Client: The target is a phage tail tube protein from Sphingomonadales: MANNNQVFGQATIKADGILLDTDKGATLDVGGTGRESVEGDYNAGGFQESTKPSKLDCTVFVKPGTSVTALASIDNATITLTADTGQTWMIRGAYCSEPPVINQSDGKATLSFMGPPAEELS

The starting binder is: SREERERFVRQEIDLWFRLNFRRLKRMLKREGEDAVKRFVEEFKQYIIKYLNWLLGGKVSKRKIRKFFNEYFAMYWKKLIEEHRQQ

Modelled complex:
């Protein structure tokens, strides 16, 4: 089964080794090198190469002791995501790419992190 | 208390500016004043909603906006002064 952008059930997400209290349903676009073929050019490097950043969208529970402001200010952190299957990805140099989105009805904040392509560790 | 809640709001706004000051300096140098203002404005809207909600509405959005504007004016002056010294 090929997987592109994976939506996770309950995953363990850490930023610089600090566990984030996240809800299920995080999504990870691992990024990486993309290629676009040019029709009819098979020997001379008939594609264009680009590097897409990784993007992690996750939802944190906002409780006393949770500093959403500090999370939103992340600009160079190592983020790891471990799926409930045991697979682990790492984004080195991750940053919070957008202001968090607060959902007042359920007390959660949605965070988006981007960085260089994610590395699979397991 | 009200004074404690307002102090908390001011501290959180100040924290955001302190944590982002180097990023704002870099952005000012590389992208100019308008880029900095747009970046700050986006986070201003988030911070107003977040702090109002976090404190159960007990500090109004208008008051949080006022505090934010006060801190932005102070940090903007500092950004410009440090930029000129480079």
């Amino acid at each position: 089964m090929a997987n592109n952008n994976q939506v996770f059930g309950q995953a363990t997400i850490k930023a610089d080794g600090i566990l984030l209290d996240t809800d299920k349903g995080a999504t990870l676009d691992v990024g990486g090198t993309g290629r676009e073929s040019v029709e009819g050019d098979y020997n001379a490097g008939g594609f264009q190469e680009s590097t897409k950043p990784s993007k992690l969208d996750c939802t944190v529970f906002v409780k006393p002791g949770t500093s959403v402001t500090a999370l939103a200010s992340i600009d160079n952190a190592t983020i790891t995501l471990t799926a409930d299957t045991g697979q682990t990805w790492m984004i080195r140099g991750a940053y919070c790419s957008e202001p968090p989105v607060i959902n007042q009805s359920d007390g959660k904040a949605t965070l988006s992190f981007m960085g260089p392509p994610a590395e699979e560790l397991s | 208390s009200r004074e404690e809640r307002e102090r908390f709001v001011r501290q959180e706004i100040d924290l955001w500016f302190r944590l982002n000051f180097r990023r704002l300096k870099r952005m000012l140098k590389r992208e100019g004043e308008d880029a900095v203002k747009r970046f700050v404005e986006e986070f201003k809207q988030y911070i107003i909603k977040y702090l109002n909600w976090l404190l159960g509405g007990k500090v109004s959005k208008r008051k949080i906006r006022k505090f934010f504007n006060e801190y932005f004016a102070m940090y903007w002056k500092k950004l410009i002064e440090e930029h000129r010294q480079q």

Consultant: All structures and binding outcomes here are predictions, untested by experiment.

Client: What does R23->W/W53->Q do to the binder?

Consultant: R23, on helix 1, rests against target D75, while W53, on helix 2, covers target V62, I102, Q104 and G107. Predicted binding is weaker, and no reliable pose emerges. Losing the broad tryptophan ring may contribute.

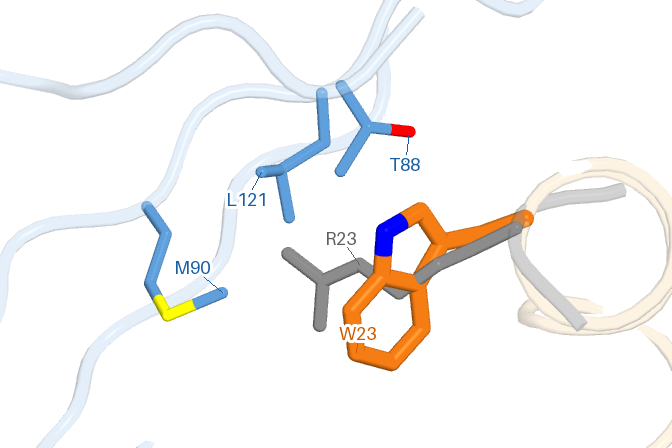
R23->W near target T88, M90 and L121, with the old binder overlaid on the new pose (old side chain gray, new orange, target blue). Only one of the repeated predictions is pictured each time, with dashes for its possible hydrogen bonds; the discussion ignores those that don't recur across predictions.

Client: And E12->T/W53->N, again from the start?

Consultant: Besides replacing that ring, this removes E12, which hydrogen-bonds to target T69. The pair is predicted to destabilize the complex, leaving its arrangement uncertain. Both replacements may be too short to reach their partners.

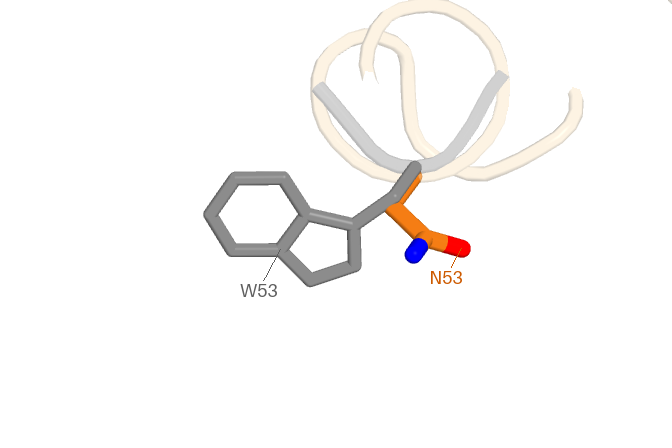
W53->N, with the old binder overlaid on the new pose.

Client: What about Y46->Q/W53->M?

Consultant: Y46 lies against target V68, P99, P100 and I102, sharing I102 with binder W53. The predicted effect is negative. No dependable pose results, but this largely nonpolar surface plausibly misses the two rings.

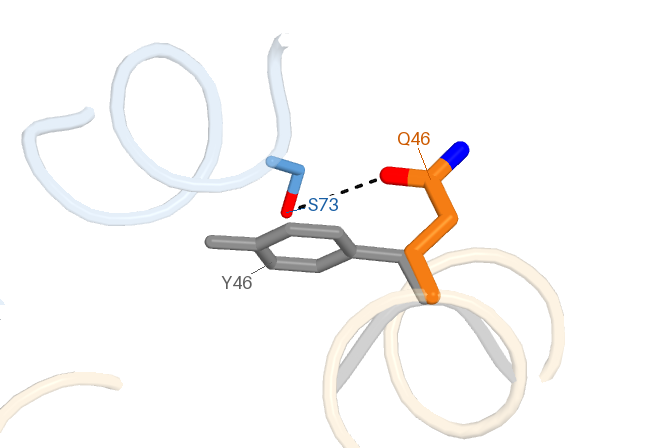
Y46->Q near target S73, with the old binder overlaid on the new pose.

Client: How does F43->L/N52->D fare?

Consultant: On helix 2, F43 touches target P99, and N52 has no consistent partner. Predicted binding weakens. With the binder's placement unresolved, contacts cannot explain why.

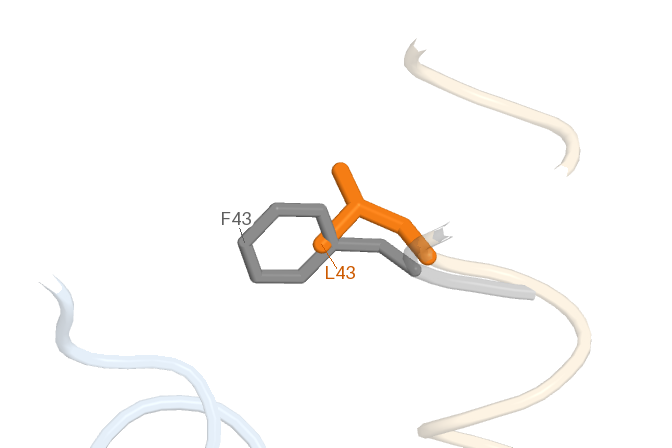
F43->L, with the old binder overlaid on the new pose.

Client: And E12->D/R23->M?

Consultant: These helix 1 residues meet target T69 and D75, respectively. The predicted effect is negative, with no trustworthy pose. Shorter reach or the loss of positive charge near D75 could be responsible.

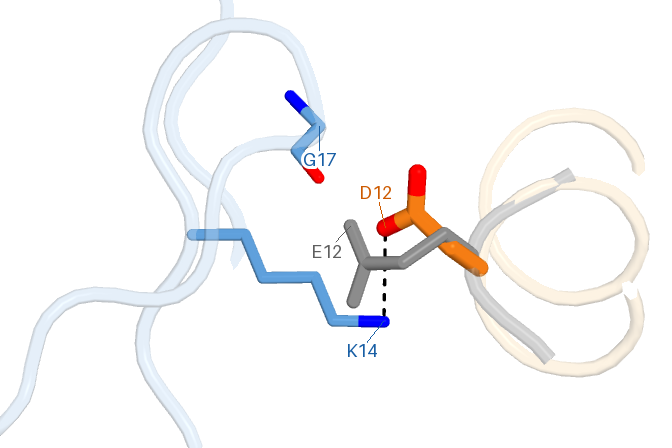
E12->D near target K14 and G17, with the old binder overlaid on the new pose.

Client: What happens with F43->I/W53->A?

Consultant: The old rings cover target P99 and the patch around target I102. Replacing them is predicted to destabilize the complex. The pose is uncertain, though smaller side chains probably bury less surface.

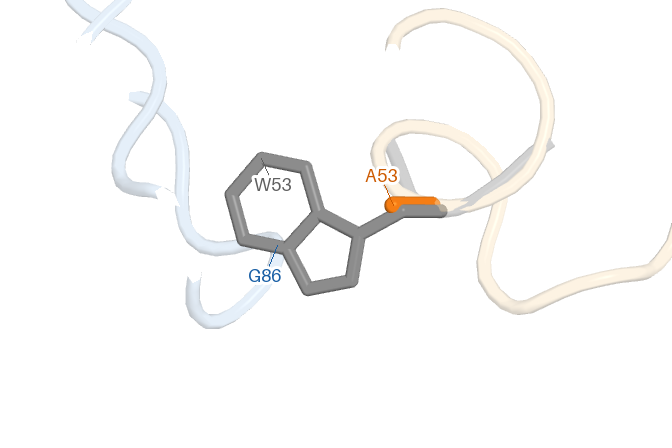
W53->A near target G86, with the old binder overlaid on the new pose.

Client: What about E42->R/Y46->M?

Consultant: E42, on helix 2, grazes target P99, and Y46 spans target V68, P99, P100 and I102. Predicted binding is much stronger, making this the working design. R42 forms a salt bridge with target E98 and leans on P99, while M46 keeps both prolines. Binder F43 gains target A72, and binder Y50 hydrogen-bonds to the target's V68 backbone. Removing a negative charge near E98 likely helps, although neither mutation is tested alone.

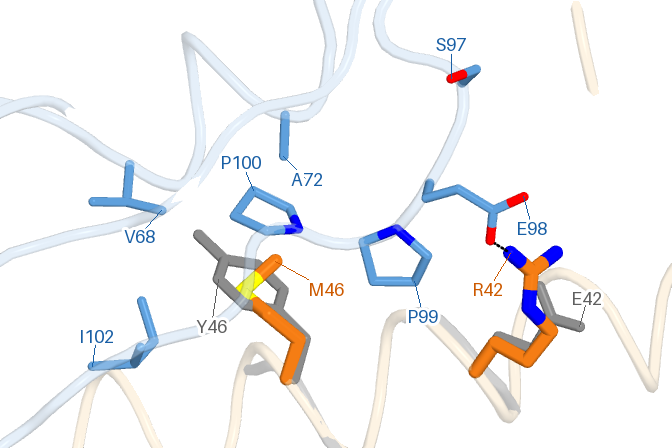
Y46->M/E42->R with target V68, A72, E98, P99, P100 and I102.

Client: From there, N20->S/I47->L?

Consultant: N20, on helix 1, hydrogen-bonds to target S73, and I47, on helix 2, just brushes target T69. This round is predicted to stabilize the complex, so both mutations join the working design. S20 scarcely reaches S73, but L47 settles against T69, binder W16 gains S73, and binder R23 bonds to the target's C96 backbone. The new shapes may let both helices sit more snugly.

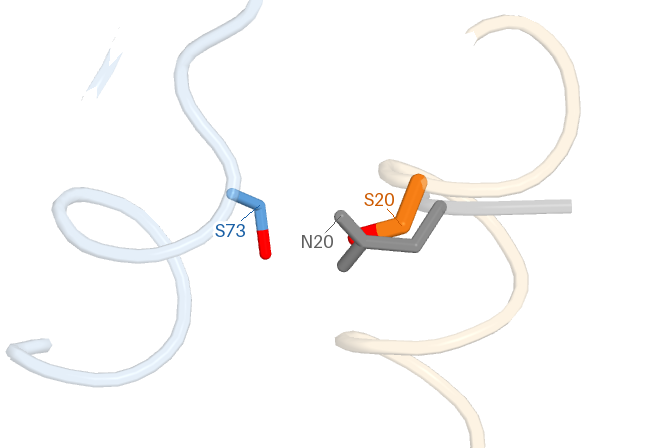
N20->S beside target S73.

Client: How about M46->W/W53->Y?

Consultant: M46 covers the target prolines, and W53 the patch around target I102. Predicted binding is weaker. W46 adds target V68, A72 and I102, but Y53 retains only target Q104, and binder W16 and L47 each lose contact. Those losses may outweigh the added packing.

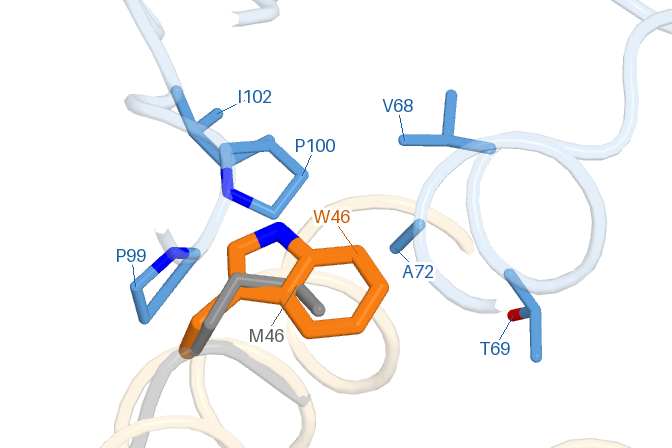
M46->W with target V68, A72, P99, P100 and I102.

Client: And S20->G/M46->T?

Consultant: S20 skims target S73, while M46 sits on target P99 and P100. The predicted effect is strongly negative. T46 keeps both prolines and even bonds to the P100 backbone, though binder L19 loses S73. Contacts hardly explain so large a drop; glycine and threonine may weaken their helices.

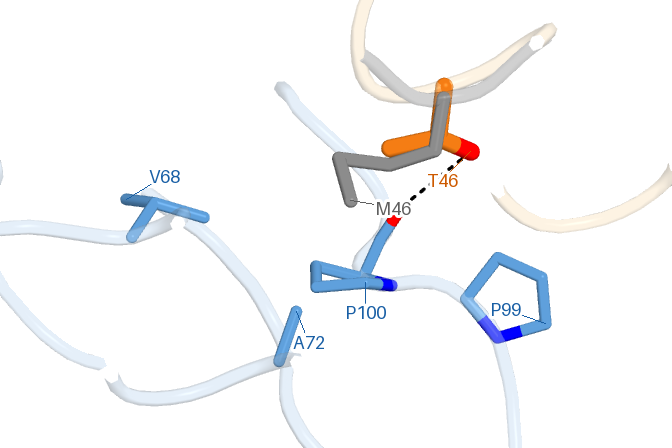
M46->T with target V68, A72, P99 and P100.

Client: What does F43->R/Y71->I do?

Consultant: F43 nestles against target A72, E98 and P99; Y71, on helix 3, has no lasting target contact. The pair is predicted to destabilize the complex. R43 keeps P99 and bonds to the target backbone at A72 and C96, while I71 stays unengaged. Partly burying a charge may cost more than those bonds return.

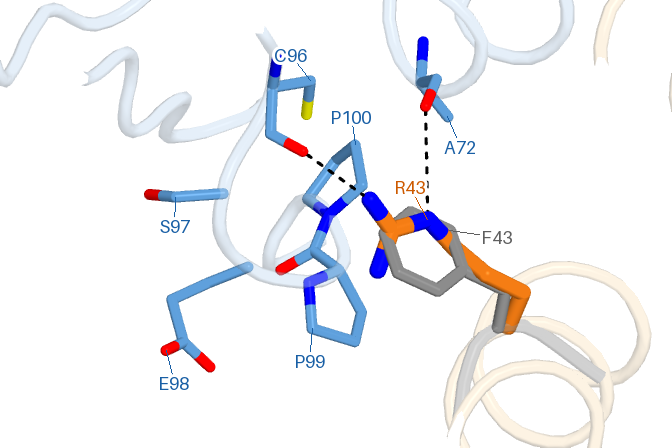
F43->R with target A72, C96, E98 and P99.

Client: And F43->Y/M46->F?

Consultant: Both old residues press on target P99 and its surroundings. Predicted binding is about the same, so the working design stands. Y43 bonds to the target's C96 backbone, and F46 adds target V68, A72 and I102. Both rings seem to fit without offering a net advantage.

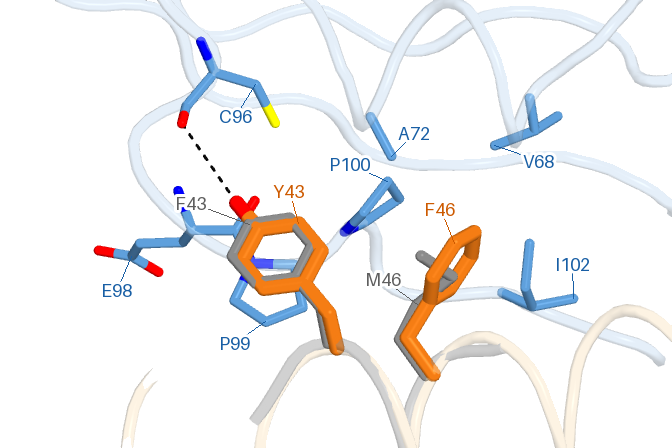
F43->Y/M46->F with target V68, A72, C96, P99, P100 and I102.

Client: What about L19->N/Y50->M?

Consultant: L19, on helix 1, touches target A70 and S73. Y50, on helix 2, contacts target V68 and I102 and bonds to the V68 backbone. The predicted effect is neutral. N19 hydrogen-bonds to S73, while M50 keeps the packing without the bond, suggesting that packing matters more there.

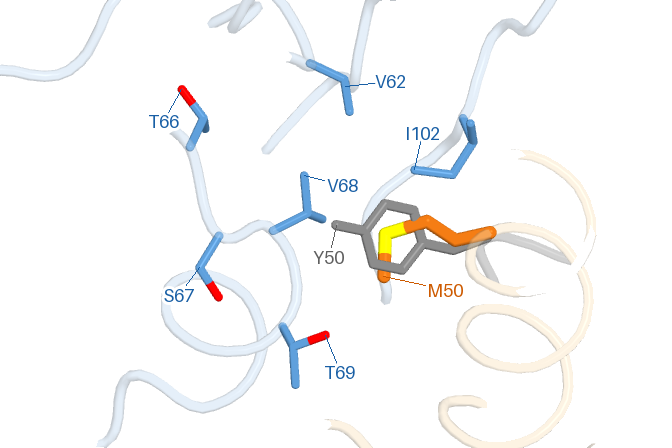
Y50->M with target V62, V68, T69 and I102.

Client: How does R42->M/Y50->L compare?

Consultant: R42 pairs with target E98, and Y50 bonds to target V68. Predicted binding hardly moves. Both polar links vanish, but the packing survives, and binder M46 and K49 gain target I102. Either these contacts compensate or the salt bridge is dispensable.

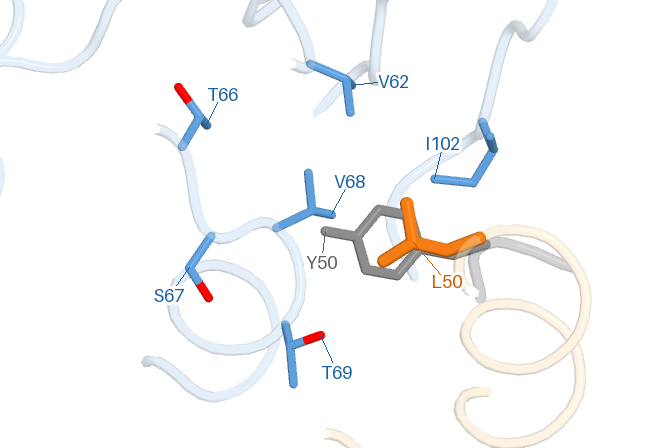
Y50->L with target V62, V68, T69 and I102.

Client: And L19->H/R42->K?

Consultant: L19 meets target A70 and S73, and R42 meets target E98 and P99. The complex is predicted to be about as stable. H19 hydrogen-bonds to S73 and K42 preserves the salt bridge, so they appear to be adequate substitutes. Neither is carried forward.

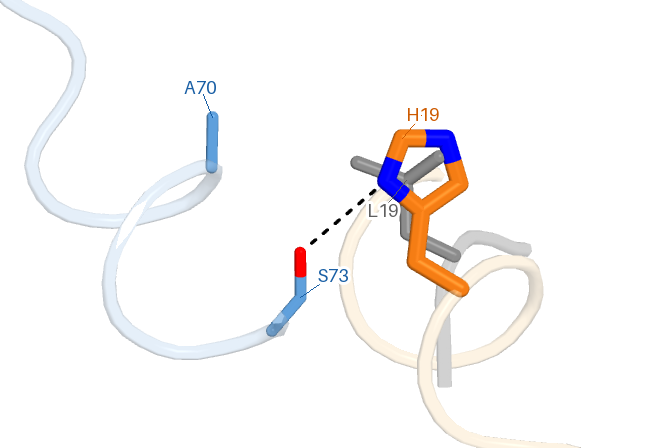
L19->H beside target A70 and S73.

Client: What comes of R22->K/R23->I?

Consultant: On helix 1, R22 grazes target N76, while R23 lies against target D75 and bonds to the target's C96 backbone. Predicted binding is much weaker. K22 only brushes D75; I23 touches it but cannot make arginine's bond, and binder W16 loses target S73. Losing R23's long polar reach is a plausible cause, though K22 may contribute.

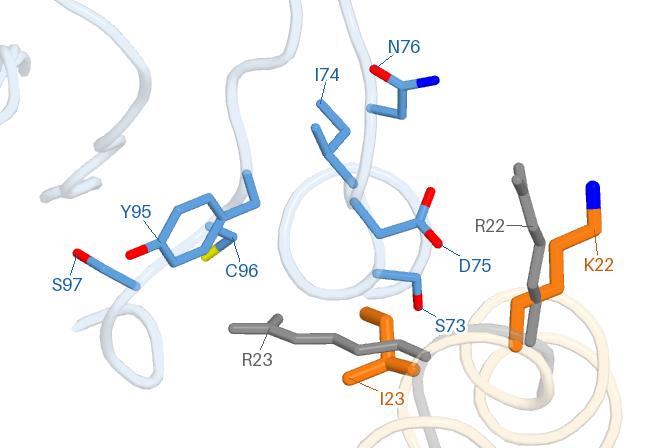
R23->I/R22->K with target S73, D75, N76 and C96.

Client: And F43->V/M46->N?

Consultant: Together the old residues cover target A72, E98, P99 and P100. This round is predicted to destabilize the complex greatly, and no credible pose remains. Shorter side chains, one of them polar, probably cover the prolines poorly.

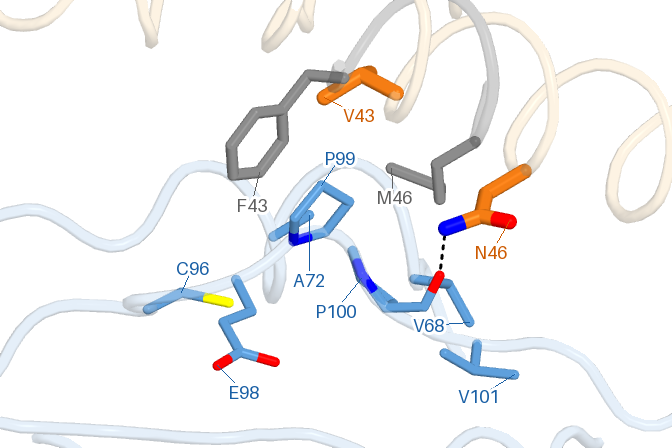
M46->N/F43->V with target V68, A72, E98, P99 and P100.

Client: What about M46->F/N52->H?

Consultant: M46 rests on the target prolines, and N52 lacks a regular partner. Predicted binding is essentially unchanged. F46 adds target V68, A72 and I102, H52 stays unengaged, and binder W16 loses target S73. Phenylalanine again seems tolerated, and the working design stays.

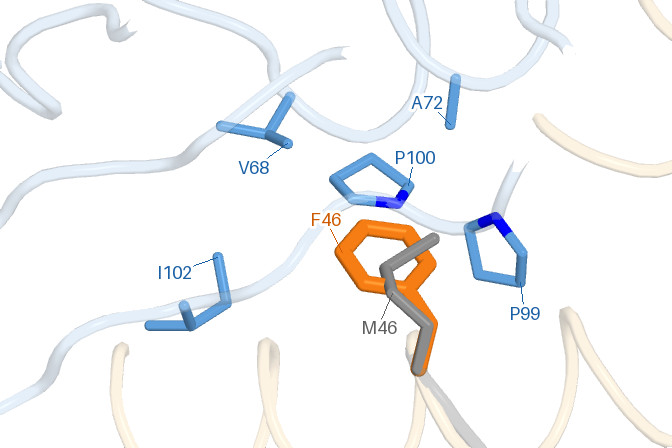
M46->F with target V68, A72, P99, P100 and I102.

Client: Which design is best overall?

Consultant: The one carrying N20->S/E42->R/Y46->M/I47->L, with much stronger predicted binding than the start and a confidently modelled interface: SREERERFVRQEIDLWFRLSFRRLKRMLKREGEDAVKRFVERFKQMLIKYLNWLLGGKVSKRKIRKFFNEYFAMYWKKLIEEHRQQ

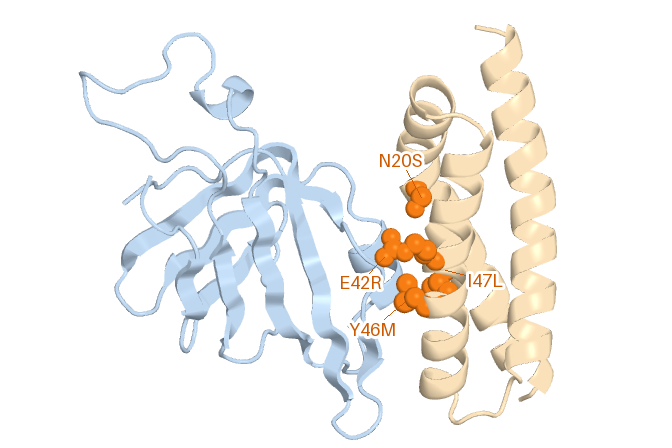
The final complex, with the target pale blue, the binder pale orange and side chains that differ from the start as orange spheres.

Client: So what does this target want from a binder?

Consultant: The predictions favor a nonpolar face on helix 2 covering target V68, A72, P99, P100 and I102. That means an aromatic ring at binder position 43, methionine or phenylalanine at 46, leucine at 47, a sizeable hydrophobic residue at 50 and tryptophan at 53. Position 42, beside target E98, suits arginine, lysine or neutral methionine.

On helix 1, they favor keeping E12 and W16 against target T69, serine at 20, R23 reaching the target's C96 backbone, and R26 pairing with target D75. Position 19 also accepts polar residues that bond to target S73.

Since the mutations come in pairs, these individual preferences are inferences. The predictions argue against an acid at 42, charge at 43, short polar residues at 46, and replacing R23 or W53.